The target is a DUF3892 domain-containing protein from Pseudomonadota.

Target sequence: MADVLVTCILKTLPQSPHEHITHLGNPTENWMWDRERVIASIDNKTNTFYTLDPISRKRADIGVVREVGKVPYLRTYADGRWNNNLLSLNQCPLNQRQST

Starting minibinder sequence: SAKAEFLRLIRRMHQNDRQLMRERRRLLRRLRQAGGGGQARIRRQLRQLERRMFRANERILRALSASPYQWNNIQ

The predicted pose of the binder on its target:
Amino acid sequence: MADVLVTCILKTLPQSPHEHITHLGNPTENWMWDRERVIASIDNKTNTFYTLDPISRKRADIGVVREVGKVPYLRTYADGRWNNNLLSLNQCPLNQRQST
Amino acid sequence: SAKAEFLRLIRRMHQNDRQLMRERRRLLRRLRQAGGGGQARIRRQLRQLERRMFRANERILRALSASPYQWNNIQ
């Protein structure tokens, strides 16, 4: 069971809410998974996923939100409360450097 | 290769997102300045813009989910 740092997301539009986050990733560690695979990994306790605030370095864990009539989706929580830290991540980039 | 196509798709999404944000910002500025009937027209333009970009990115996201590259290792 690995504790996995997430550094980027994909969602349908930049202003889309948590329900439209479709992928999570970490380009430095060379992975990106769709939301369904991440949810399955959380549910099966295969991995845990988290984010770090780049300035404060505060951790927020990633959990599954299940609401009646909606497809399950991902959101961060800290201090026993859901928050919006996942939405603030950059879109998954093409590469790790911008030297060209 | 699967990696090259995957990265090309992400690059395309970045381009779409930048275009959307630029056009959306312009429309929102005009919305703040609009009187009565002008606001309804601008809100319609915003909905049309978002619908077009949503469909374009949705196609890319489906292709990314089908890519074998995205399944690379967490462990």

Every structure and binding outcome here is a computed prediction, and nothing has been measured.

## Design 1: N57E/N73S

Is it correct to say that N57E/N73S outperforms the starting sequence? No, it is predicted to underperform by far. In the binder's second helix, Asn57 rests against target Thr12 and hydrogen-bonds to its backbone, while binder Asn73, in a loop, only grazes the target. The variant has no reliable placement. Glutamate lacks asparagine's hydrogen-bond donor, a possible cause, though neither swap is isolated.

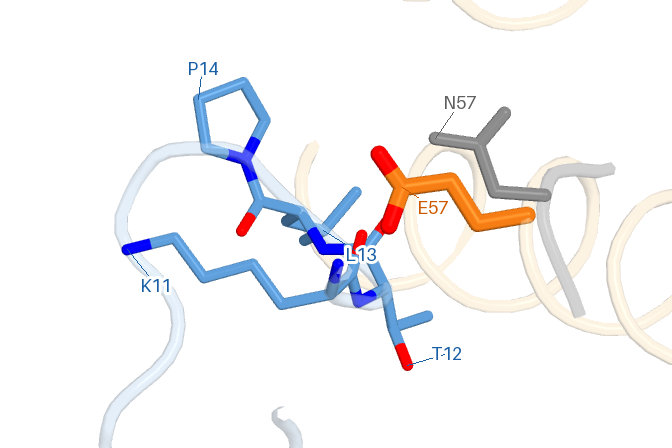
N57E overlaid on the earlier pose, with the old side chain gray, the new one orange, and target Lys11, Thr12, Leu13 and Pro14 blue. Here and below, any dashes link polar atoms that lie close in one sampled model; the text follows the consensus of the predictions, so the two can differ.

## Design 2: I10A

Does I10A help, hurt or make no difference? It hurts predicted binding. Ile10, in the binder's first helix, lightly touches target Met32, Cys92, Pro93 and Leu94. Alanine yields no dependable pose, perhaps because it is too small to cover this hydrophobic patch.

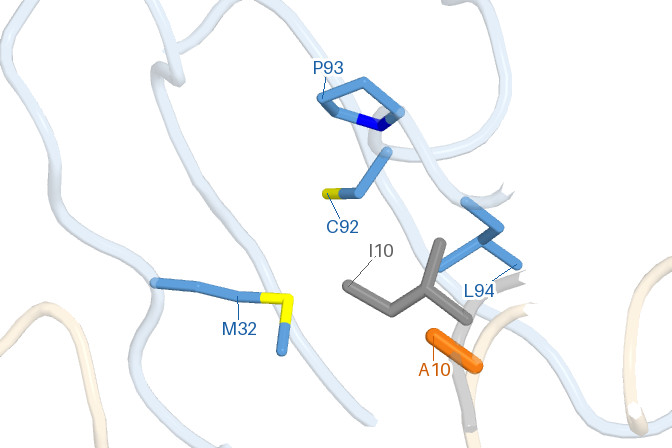
I10A beside target Met32, Cys92, Pro93 and Leu94.

## Design 3: F6E/L64H

Is F6E/L64H a better binder than the parent sequence, the best design so far? No, it is predicted to be far poorer. The binder's first-helix Phe6 lies against target Met32, and its second-helix Leu64 brushes target Leu10 and His23. The variant's placement is uncertain; either polar replacement may suit this largely nonpolar surface badly.

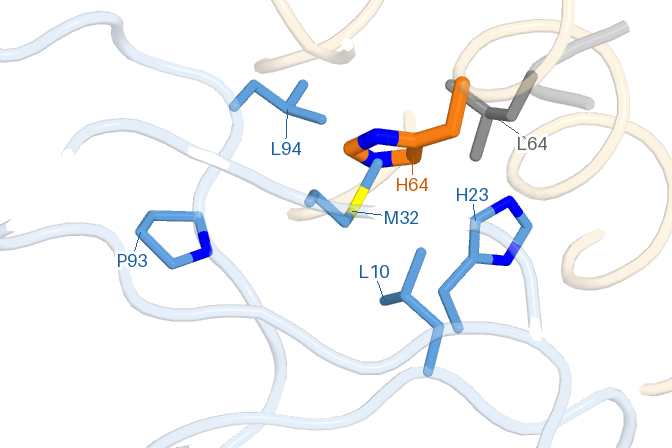
L64H beside target Leu10, His23 and Met32.

## Design 4: L61Y/Q75H

Will L61Y/Q75H let the binder engage more strongly? No, much less strongly, as modelled. Leu61, in the binder's second helix, nestles among target Leu10, Thr12, Thr22 and His23, whereas the binder's terminal Gln75 makes little contact. No convincing complex forms. Tyrosine may be too bulky, although the two swaps are not separated.

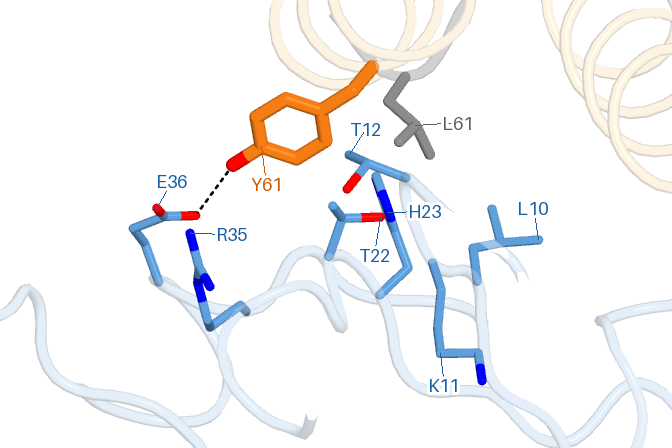
L61Y among target Leu10, Thr12, Thr22 and His23.

## Design 5: L7I

Does L7I outperform the parent sequence? No, predicted performance is on par, and the parent stays. Leu7, in the binder's first helix, leans on target Leu94, while isoleucine only skims target Leu94 and Asn95. Close packing here seems to matter little.

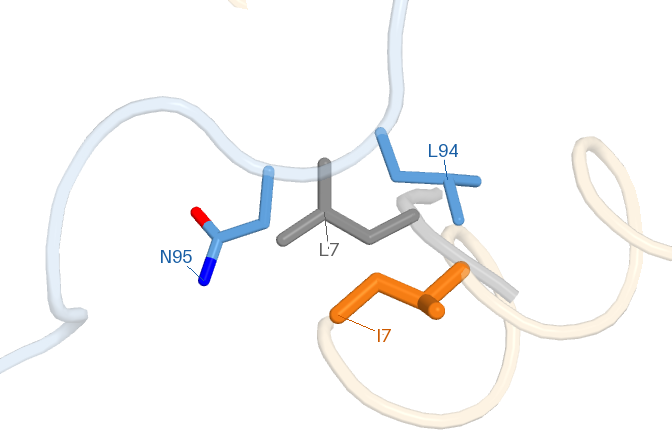
L7I beside target Leu94 and Asn95.

## Design 6: L64I

Is L64I helpful, harmful or neutral? It helps predicted binding and is carried forward. Binder Leu64 hardly reaches target Leu10 and His23, but isoleucine settles against both. Branching nearer the backbone apparently puts the same hydrophobic bulk in a more useful place.

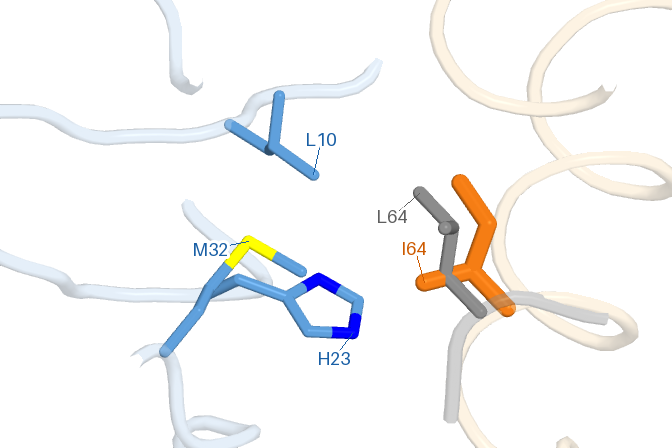
L64I beside target Leu10, His23 and Met32.

## Design 7: R24N/L61N

Is the R24N/L61N version a better binder? No, it is expected to be much poorer. In the parent, first-helix Arg24 grazes target Gln15, and binder Leu61 presses on target Leu10 and Thr12. The variant cannot be placed reliably. Losing leucine's hydrophobic packing is a plausible cause, but R24N may contribute.

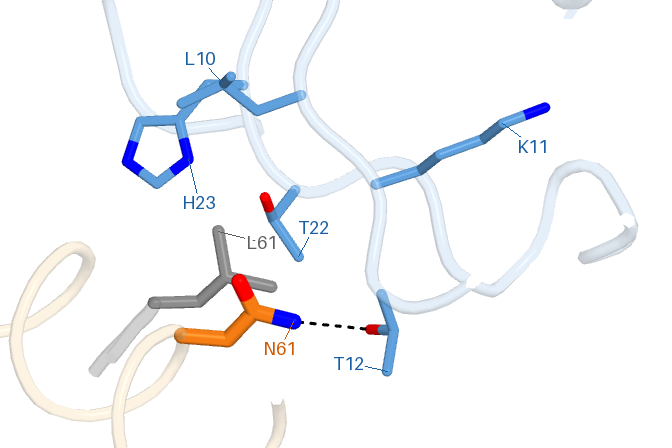
L61N among target Leu10, Thr12, Thr22 and His23.

## Design 8: L61F

Will L61F strengthen engagement? No, predicted binding is far weaker. Binder Leu61's fit against target Leu10 and Thr12 gives way to an uncertain pose. Phenylalanine is hydrophobic too, so this result, alongside the tyrosine and asparagine designs, suggests that leucine's size and shape matter.

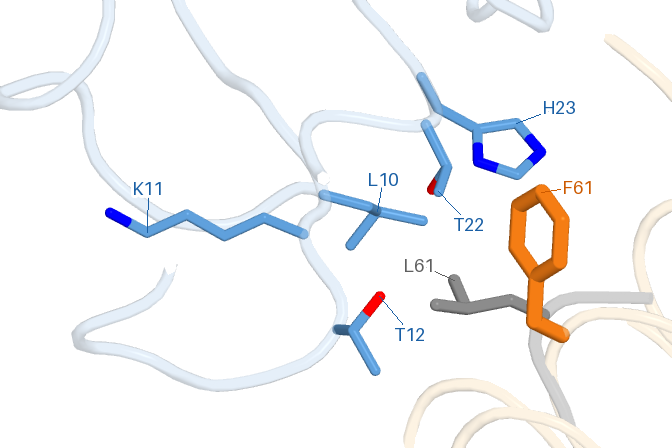
L61F overlaid on the earlier pose, near target Leu10, Thr12, Thr22 and His23.

## Design 9: R11Q/M13H

Is it fair to say that R11Q/M13H outperforms the parent sequence? No, it underperforms badly in the prediction. Both positions lie in the binder's first helix, where Arg11 has no consistent contact in this parent and Met13 just reaches target Lys11 and Gln91. These faint contacts do not explain why the variant lacks a dependable pose.

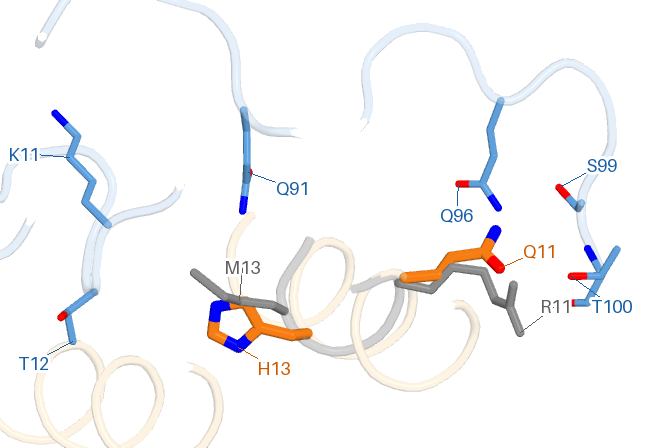
R11Q/M13H overlaid on the earlier pose, near target Lys11, Thr12, Gln91 and Gln96.

## Design 10: D17L

Does D17L help, hurt or leave things level? It hurts predicted binding greatly. Asp17, in the binder's first helix, sits against target Pro14 and hydrogen-bonds to target Gln91. Leucine cannot make that bond, which may be why no clear binding mode emerges.

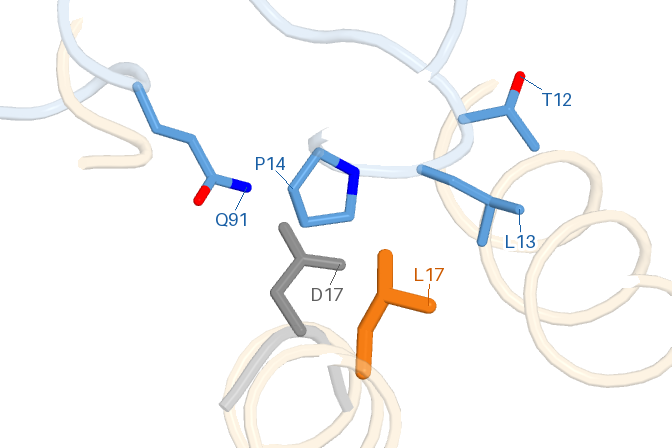
D17L overlaid on the earlier pose, near target Thr12, Leu13, Pro14 and Gln91.

## Design 11: D17V

Does D17V make a better binder? No, a far poorer one is predicted, again without a trustworthy pose. Valine is smaller than leucine but equally unable to hydrogen-bond to target Gln91, so lost polarity seems a likelier explanation than bulk.

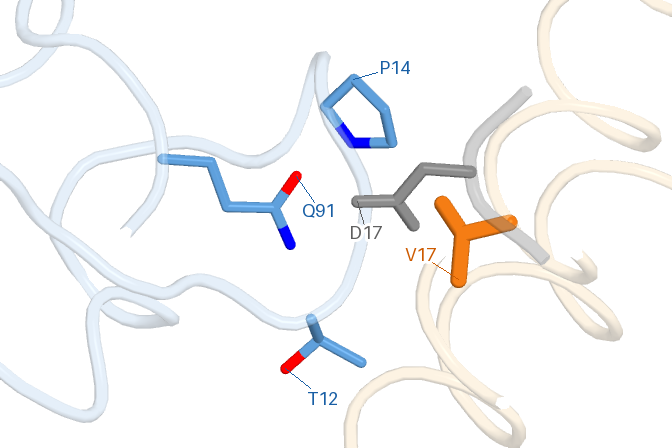
D17V overlaid on the earlier pose, near target Thr12, Pro14 and Gln91.

## Design 12: M13K

Will M13K let the binder engage more strongly? Yes, much more strongly by prediction, and it joins the parent sequence. Where binder Met13 only brushes target Lys11 and Gln91, the new lysine hydrogen-bonds to the backbone of target Lys11. Its long, amine-tipped side chain probably turns a loose contact into an anchor.

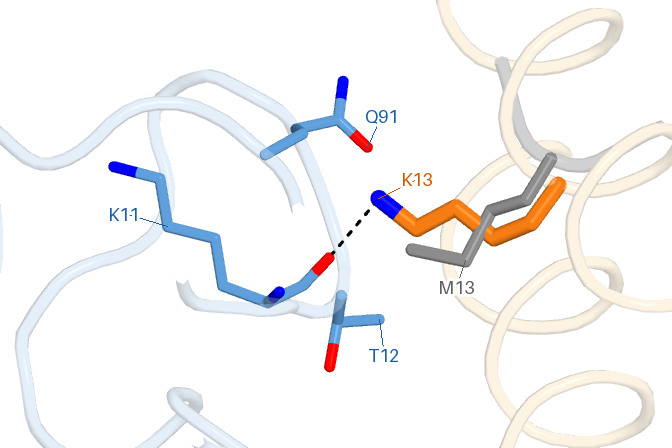
M13K beside target Lys11, Thr12 and Gln91.

## Design 13: K3E/R11M

Does K3E/R11M outperform the new parent? No, computed performance is on par, and neither swap is kept. Position 3, in the binder's first helix, has no lasting contact either way. Binder Met11 touches target Leu94 more lightly than Arg11 does, and binder His14 and Trp71 lose their packing on target Leu94 and Trp31, respectively, at little apparent cost.

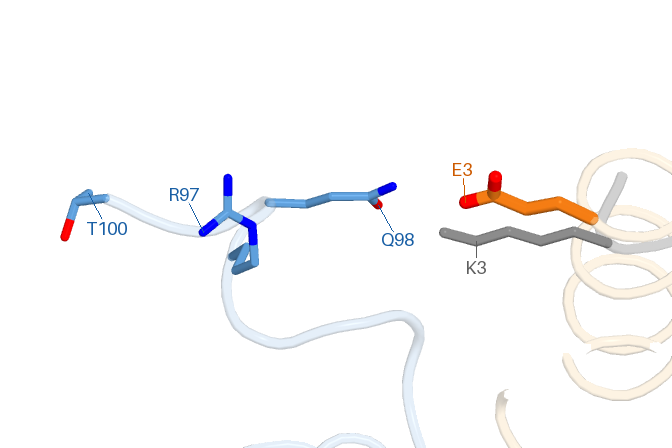
K3E with target Arg97, Gln98 and Thr100.

## Design 14: S65R/I74V

How does S65R/I74V rate: helpful, harmful or neutral? It harms predicted binding. In the binder's second helix, Ser65 hydrogen-bonds to target His23; arginine instead lies against target Asp34 and forms a salt bridge with target Glu36. Binder Leu61 also loses its packing on that histidine. In the binder's loop, Val74 keeps isoleucine's contacts with target Val4, Trp31 and Trp33. The losses at the histidine may outweigh the salt bridge, though neither swap is tested alone.

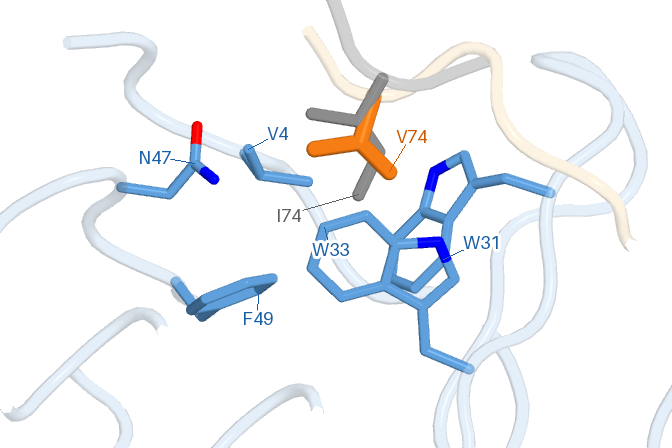
I74V beside target Val4, Trp31 and Trp33.

## Design 15: E58L

Is the E58L version a better binder? No, it is predicted to be on par, so the parent stays. Glutamate and leucine alike only skim target Thr12 from the binder's second helix, probably leaving the added hydrophobic surface little to cover.

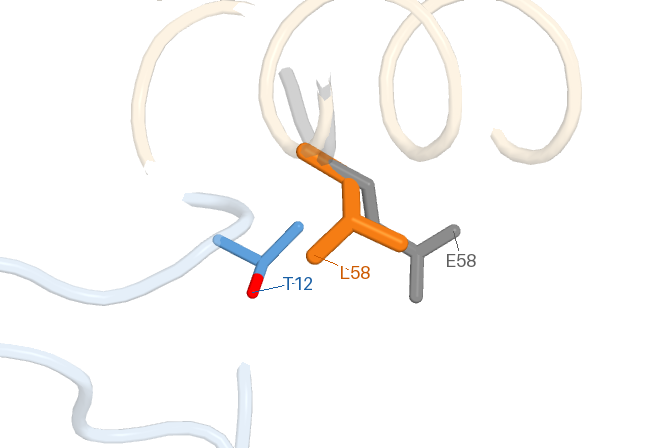
E58L beside target Thr12.

## Design 16: I10M/L20Y

Will I10M/L20Y strengthen engagement? Yes, modelled binding is stronger, and both first-helix swaps are carried forward. Binder Ile10 rests on target Leu94, while flexible methionine also reaches target Leu10, Met32 and Cys92. Binder Leu20 meets target Leu13, while tyrosine's broad ring extends to target Pro14 and Gln15. Wider packing at either position could account for the gain.

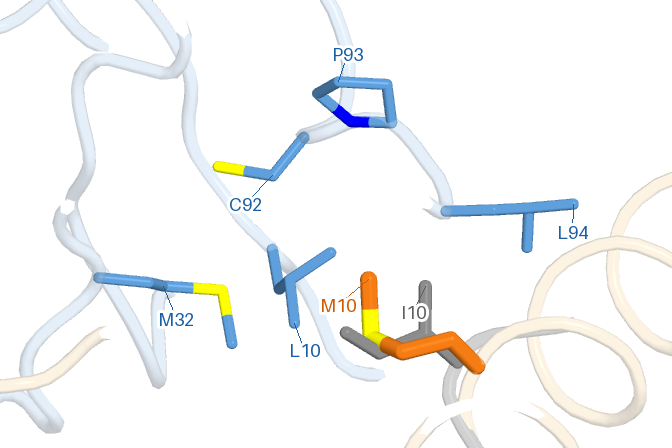
I10M among target Leu10, Met32, Cys92, Pro93 and Leu94.

## Design 17: L7V/N73S

Is it correct to say that L7V/N73S outperforms the parent sequence? No, predicted performance is on par, and neither swap is kept. Binder position 7 still grazes target Leu94 and Asn95, and binder Ser73 adds only faint touches on target Glu29 and Asn30 to the one on Trp31. Binder Trp71 gains packing on target Met32 without evident benefit. Tolerance of N73S here suggests that N57E drives the loss in the first design.

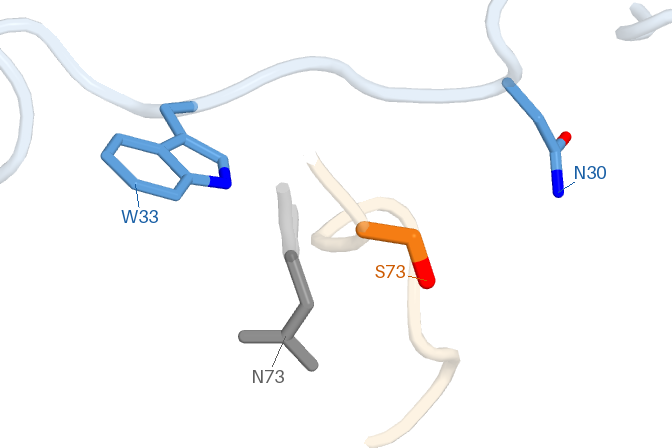
N73S beside target Asn30 and Trp33.

## What does this target want from a binder?

The best design overall carries I10M/M13K/L20Y/L64I. It is predicted to bind far better than the start, with a confidently modelled interface.

Its sequence: SAKAEFLRLMRRKHQNDRQYMRERRRLLRRLRQAGGGGQARIRRQLRQLERRMFRANERILRAISASPYQWNNIQ

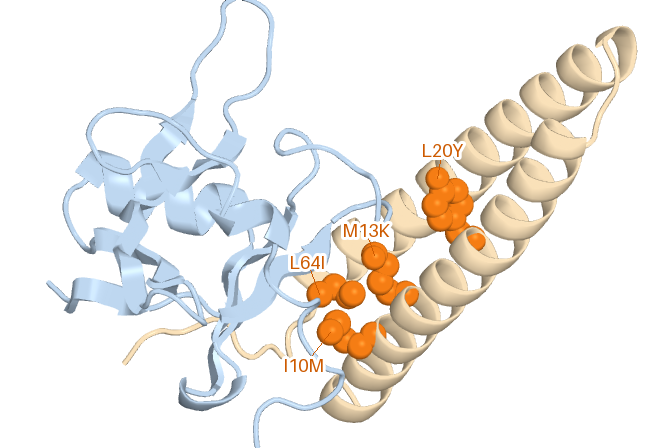
The whole final complex, with the target pale blue, the binder pale orange and the side chains that differ from the start as orange spheres.

The predictions favor well-fitted hydrophobic side chains on the binder: Leu61 and Ile64 near target Leu10 and His23, and the pairing of Met10, by target Met32 and Leu94, with Tyr20, along target Leu13 to Gln15. Binder Phe6, Met21, Phe54 and Ile74 add packing, though their individual contributions are untested.

They also favor polar side chains that reach the target's backbone. Binder Lys13, His14 and Asn57 bond to it at target Lys11, Cys92 and Thr12, respectively, with the clearest evidence for Lys13. Binder Ser65 bonds to target His23, and binder Asp17 is preferred over leucine or valine, although the final model shows only its packing on target Pro14.

The predictions disfavor alanine at binder position 10, aliphatic replacements at 17 and every tested design that replaces Leu61. N57E, F6E/L64H, R11Q/M13H and S65R/I74V also warrant caution, on evidence from paired swaps. Binder positions 3, 7, 58 and 73 appear more forgiving.